The target is the bacterial addiction module toxin RelE.

Target sequence: MYEIEFTPDSIKDLRWFTKRDRKQIMAALESRLSHEPTVETRNRKRLRPNRLAEWELRWGGFRIFFDVKEEDRLINIIAVGYKEGSRLFIRGKEYEL

Starting binder sequence: MNVKLEATQSTVIVDGEEKIEYRLVIRYLTPEGVGDFIVRDYDDPKDKEIAQFIVDYAIKEAQ

The two are predicted to dock like this:
């Protein structure tokens, strides 16, 4: 199984969510990323080169951005955002990847 | 208890200054195996609240 590490920024991102949403996010991380985190699916894809992260996990309206350190079996959660329509927000700020 | 907590700290250099990096390692047992969450830099009271939320999540999942 992979260890899941939250960066300081991702911890701050979580403050923008309710406890209910945080529980859903934790469940998604546990069920989707602890096993085979680099297998592409409809909801988990490798991103084009960008300044944020290597991977995106989609879970309902949530978007979870992460890197994978295979040698340490470690997943770094870089950012947690949400979608409003086609627009991505992280801590209330719109992002375009 | 099916949850184990380990708190560590280390010194890192940021912009030429020494800073203390805090980590909380949260290990817990689930029906599927061992789960691990690691929380960095939680000395801000608001970040500590998130760290506590993750601990509480792990406790509930560990039954």
């Amino acid at each position: 199984m992979y260890e899941i590490e939250f960066t300081p920024d991702s911890i701050k991102d979580l403050r923008w969510f309710t406890k209910r949403d945080r529980k859903q996010i934790m469940a998604a991380l546990e069920s989707r990323l602890s096993h085979e985190p680099t297998v592409e699916t409809r909801n988990r894809k490798r991103l084009r080169p960008n300044r944020l992260a290597e991977w995106e996990l989609r879970w309902g309206g949530f978007r979870i951005f992460f890197d994978v350190k295979e040698e340490d079996r470690l997943i770094n959660i870089i950012a947690v955002g949400y979608k409003e329509g086609s627009r991505l927000f992280i801590r209330g700020k719109e992002y375009e990847l | 208890m099916n949850v184990k907590l380990e708190a560590t700290q280390s010194t890192v250099i940021v912009d030429g200054e020494e800073k203390i990096e805090y980590r909380l390692v949260i290990r817990y047992l689930t029906p599927e195996g061992v789960g691990d969450f690691i929380v960095r830099d939680y000395d801000d009271p608001k970040d500590k609240e998130i760290a506590q939320f993750i601990v509480d999540y792990a406790i509930k999942e560990a039954q």

All binding outcomes here are computed from predicted structures, and neither has been measured.

## Candidate 1: Glu61→Arg

The binder swap Glu61→Arg is computed to be strongly favorable. In the starting design, this helix position holds a negative charge near the target's Glu30. Arginine forms a salt bridge there instead, and turning repulsion into attraction probably explains the gain. This candidate becomes the template, the design on which swaps are made and judged until a better one replaces it.

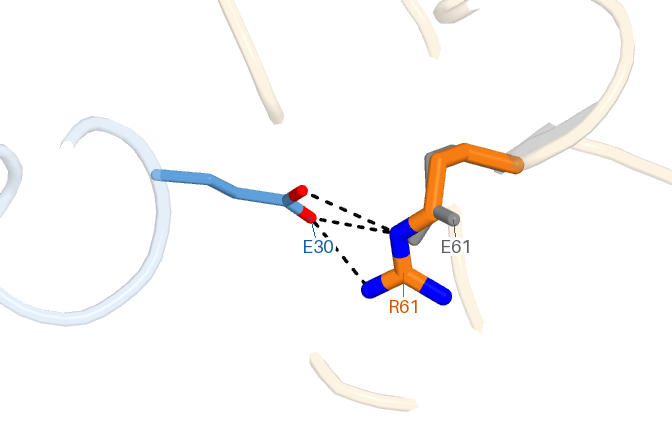
Glu61→Arg beside target Glu30, with the old side chain in gray, the new one in orange and the target in blue. Each close-up shows one of several predicted models, with close polar atoms joined by dashes; the text goes by what most predictions agree on, which may be fewer bonds.

## Candidate 2: Phe37→Val

Phe37→Val gives a much poorer predicted binder. From the binder's third strand, the phenylalanine reaches a hydrophobic patch made of target Ile4, Phe6, Met26 and Leu29. With valine, the binder cannot be placed reliably, which suggests that this template depends on the ring's reach.

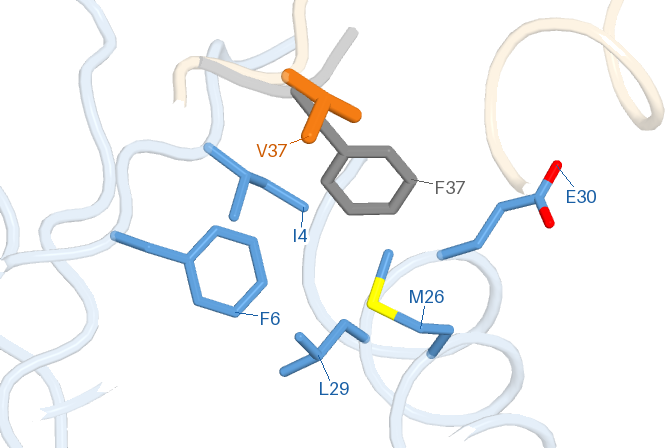
Phe37→Val with target Ile4, Phe6, Met26 and Leu29.

## Candidate 3: Phe53→Ala

In the binder's helix, Phe53→Ala is computed to be unfavorable. The ring lies against target Arg22, Lys23 and Met26, whereas alanine keeps no consistent contact. A methyl group is probably too small to cover the methionine and the hydrocarbon stems of the two basic residues.

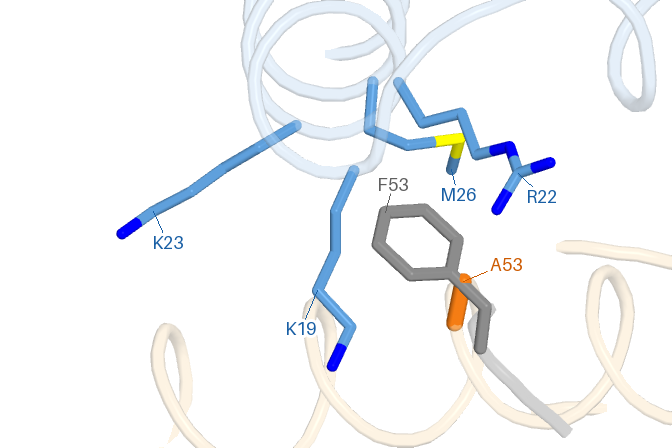
Phe53→Ala near target Lys19, Arg22, Lys23 and Met26.

## Candidate 4: Tyr57→Leu

With Tyr57→Leu, predicted binding is far poorer. This helix tyrosine rests on target Met26 and hydrogen-bonds to Glu30. Leucine is hydrophobic but offers neither a flat ring nor a hydroxyl. Either loss could matter, and the modelled complex is too uncertain to tell them apart.

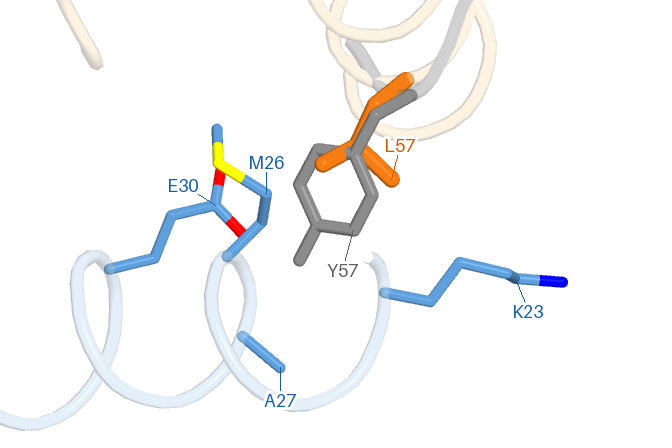
Tyr57→Leu with target Lys23, Met26, Ala27 and Glu30.

## Candidate 5: Phe37→Tyr

Phe37→Tyr makes a poorer predicted binder. The new ring still meets target Ile4, Phe6 and Met26, but no longer Leu29. The likely cost lies in bringing a polar hydroxyl into a hydrophobic patch.

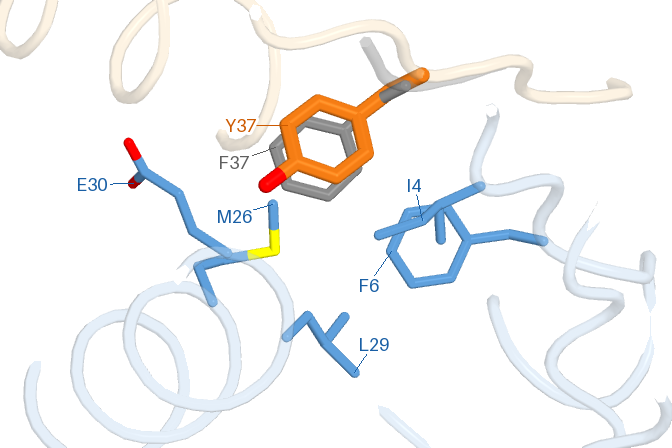
Phe37→Tyr among target Ile4, Phe6, Met26 and Leu29.

## Candidate 6: Phe53→Arg

The swap Phe53→Arg is computed to be highly unfavorable. It removes the ring that covers target Arg22, Lys23 and Met26, and no dependable binding arrangement emerges. A positive charge beside two basic target residues may explain why arginine fares worse than alanine.

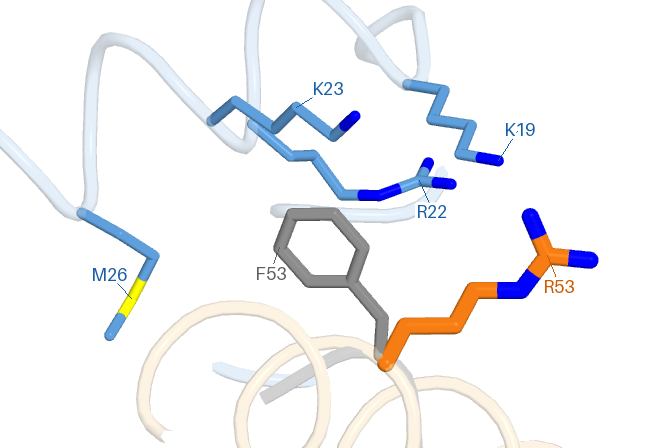
Phe53→Arg near target Lys19, Arg22, Lys23 and Met26.

## Candidate 7: Tyr42→Leu

Predicted binding is essentially unchanged by Tyr42→Leu. On the binder's third strand, tyrosine touches target Pro8 and Ile11, while leucine keeps only Ile11. The ring seems dispensable here, but with nothing gained, the template retains tyrosine.

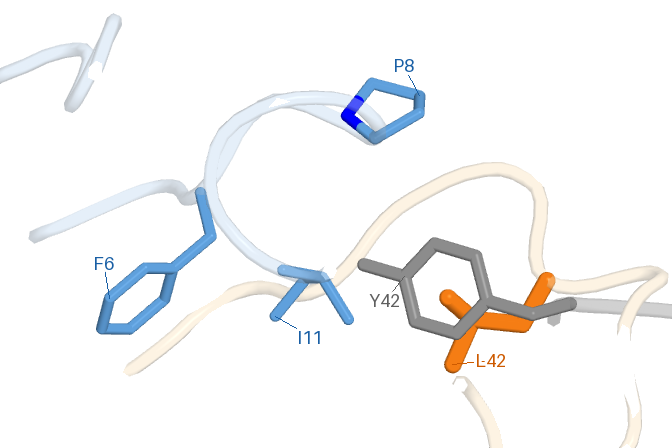
Tyr42→Leu with target Phe6, Pro8 and Ile11.

## Candidate 8: Phe37→Arg and Ile38→Met

Together, Phe37→Arg and Ile38→Met yield a far poorer predicted binder. In the template, Ile38 lies against target Glu3 and Glu5, and its backbone hydrogen-bonds to Ile4 and Phe6, pairing the two proteins' strands. The candidate has no trustworthy placement. Putting arginine's charge into the hydrophobic patch is a plausible cause, though the effects of the two swaps cannot be separated.

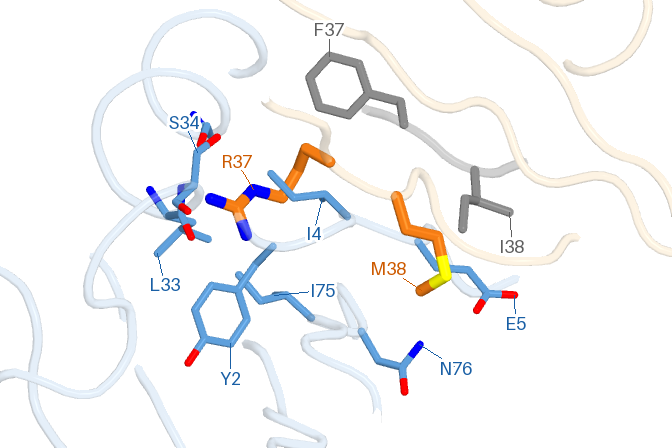
Phe37→Arg and Ile38→Met laid onto the template's pose, with target residues including Tyr2, Ile4, Glu5 and Leu29.

## Candidate 9: Thr30→His and Tyr57→Trp

Combining Thr30→His with Tyr57→Trp is computed to be very unfavorable. Binder Thr30, on the second strand, only grazes target Glu30, to which Tyr57 makes its hydrogen bond. Tryptophan is bulkier and lacks the hydroxyl, so it may fit badly. The predicted complex is unreliable, however, and histidine could also contribute.

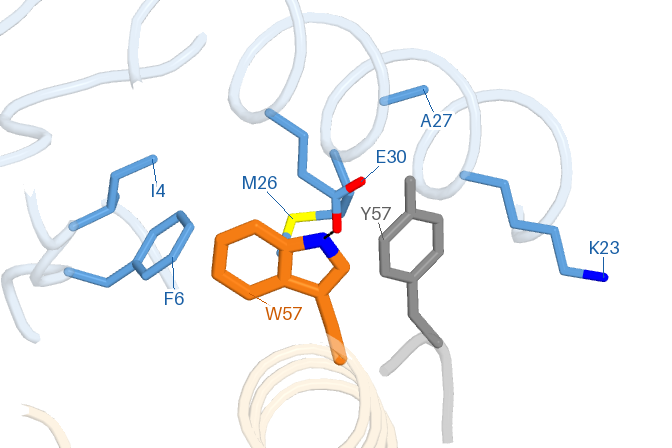
Tyr57→Trp with target Ile4, Phe6, Lys23, Met26, Ala27 and Glu30.

## Candidate 10: Arg61→Asn

Arg61→Asn produces a poorer predicted binder. The salt bridge to target Glu30 disappears, and the shorter, neutral asparagine finds no lasting partner. This suggests that arginine supplies a useful attraction beyond removing the original glutamate's repulsion.

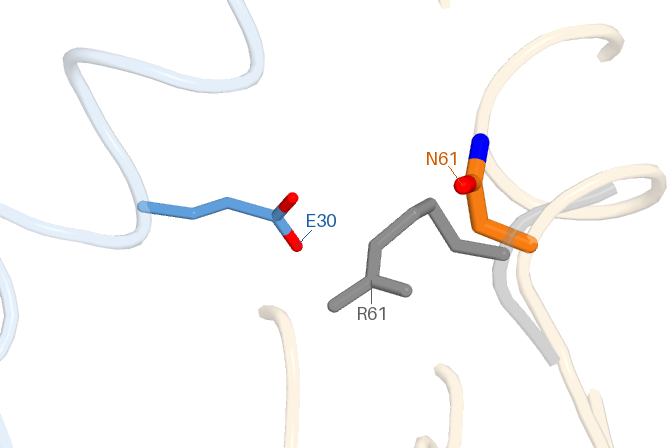
Arg61→Asn beside target Glu30.

## Candidate 11: Tyr57→Asp and Arg61→Asn

The candidate carrying Tyr57→Asp and Arg61→Asn is a much poorer predicted binder. Both original side chains bond to target Glu30, and without them the binder's position is uncertain. Since Arg61→Asn alone costs less, aspartate appears to add harm, perhaps by uncovering target Met26 and repelling Glu30.

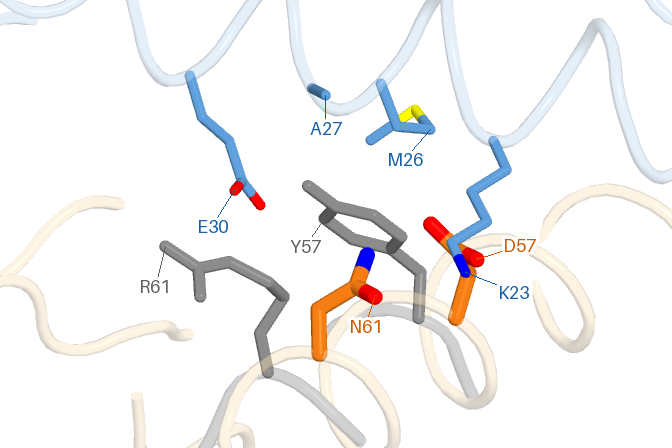
Tyr57→Asp and Arg61→Asn with target Lys23, Met26, Ala27 and Glu30.

## Candidate 12: Asp36→Val and Asp47→Ser

The pair Asp36→Val and Asp47→Ser is computed to be favorable. On the third strand, valine keeps the contact with target Glu3 and the backbone hydrogen bond to Ile4, while removing a negative charge next to Glu3. In the helix, serine gives up aspartate's salt bridges to target Lys12 and Arg15 and only brushes Ile11.

Nearby, binder Val39 gains contact with target Ile11, and binder Arg40 gains a backbone hydrogen bond to Phe6, although binder Arg27 loses its salt bridge to Glu3. Less repulsion and closer strand pairing may outweigh the lost bridges, but neither swap is tested alone. Both enter the template.

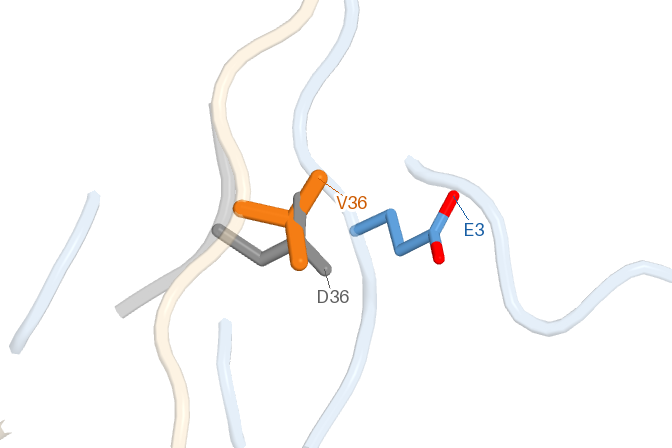
Asp36→Val beside target Glu3.

## Candidate 13: Phe37→Val

On the updated template, Phe37→Val leaves predicted binding about level. Valine touches only target Phe6, where phenylalanine also reaches Ile4 and Met26. The same swap is very costly in candidate 2, so Val36 and Ser47 together seem to make the interface less dependent on this ring. The template keeps Phe37.

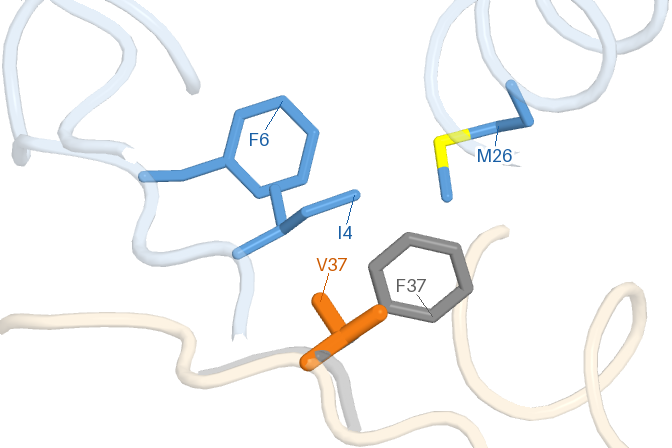
Phe37→Val with target Ile4, Phe6 and Met26.

## Candidate 14: Arg40→Glu

Arg40→Glu is computed to be sharply unfavorable. This third-strand arginine lies along target Glu5 and Pro8 and makes a backbone hydrogen bond to Phe6. Glutamate loses those contacts and sets its negative charge near Glu5. The repulsion probably loosens this end of the strand pairing.

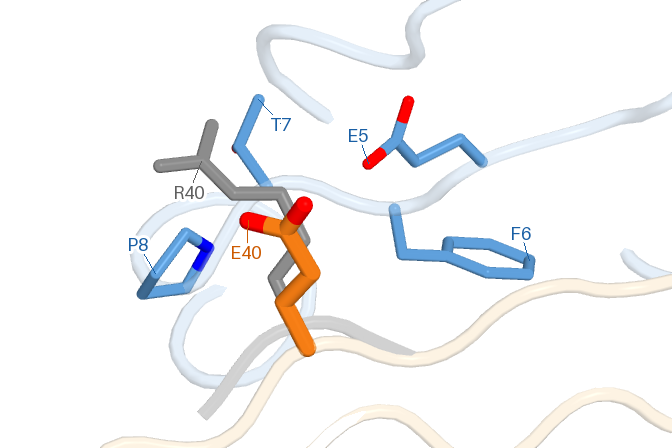
Arg40→Glu with target Glu5, Phe6, Thr7 and Pro8.

## Candidate 15: Glu21→Leu

A poorer predicted binder results from Glu21→Leu. The glutamate, on the binder's second strand, makes only glancing contact with target Pro8, and leucine has no persistent contact at all. These contacts do not explain the loss.

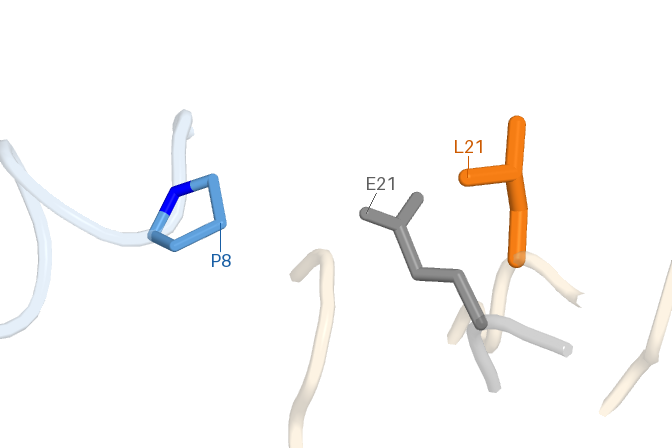
Glu21→Leu near target Pro8.

## Candidate 16: Val36→Ser

Val36→Ser is computed to be unfavorable. Serine preserves both the contact with target Glu3 and the backbone hydrogen bond to Ile4, so no missing interaction accounts for the result. Valine's branched side chain favors strand geometry and may hold this segment in a better shape for pairing.

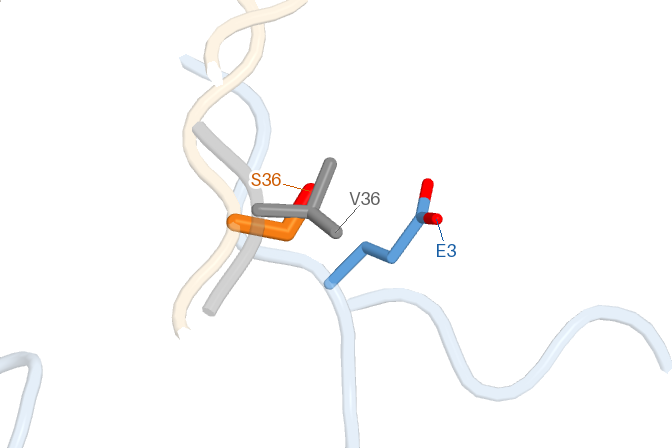
Val36→Ser beside target Glu3.

## Candidate 17: Asp41→Tyr

Asp41→Tyr gives a better predicted binder. At this third-strand position, aspartate touches target Pro8, whereas tyrosine settles against Ile11. Covering that hydrophobic side chain with a ring plausibly helps. Changes elsewhere are mixed: binder Glu21 meets Pro8 and binder Arg27 regains its bridge to Glu3, but binder Lys19 approaches the like-charged Lys12 and binder Glu49 loses a bridge to Arg22. Tyr41 joins the template.

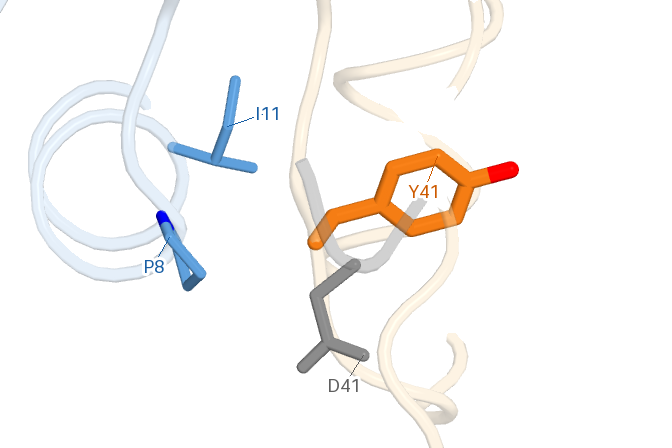
Asp41→Tyr with target Pro8 and Ile11.

## The resulting design

Candidate 17 is the best of the series and a far better predicted binder than the start. It carries Asp36→Val, Asp41→Tyr, Asp47→Ser and Glu61→Arg.

Final binder sequence: MNVKLEATQSTVIVDGEEKIEYRLVIRYLTPEGVGVFIVRYYDDPKSKEIAQFIVDYAIKRAQ

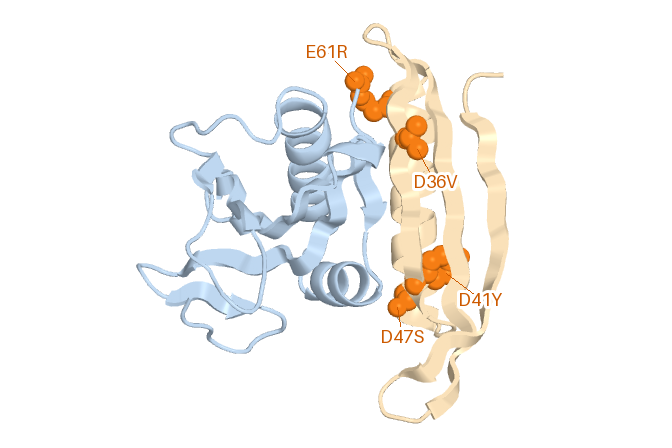
The whole final complex, with the target in pale blue, the binder in pale orange and the side chains that differ from the start as orange spheres.

## What RelE wants from a binder

The predictions favor a binder strand that pairs with target Ile4 and Phe6 through the backbones of positions 36, 38 and 40. Because target Glu3 and Glu5 line this edge, neutral, strand-forming valine suits position 36 and arginine suits 40. Phenylalanine is the most dependable choice at 37, with valine tolerated only in the template carrying Val36 and Ser47. Near target Ile11, tyrosine is preferred to aspartate at 41, while 42 accepts tyrosine or leucine.

On the binder's helix, the predictions favor Phe53 and Tyr57 around target Met26, with Tyr57 and Arg61 both engaging target Glu30. Binder Ile50 and Ile54 add hydrophobic contact, though neither is varied here.

The changes predicted to be worth avoiding are acidic residues facing target Glu5 or Glu30, a positive charge at binder position 53, added polarity at 37, and loss of Phe53 or Tyr57. Binder Glu21 is also worth keeping, for reasons its contacts do not reveal.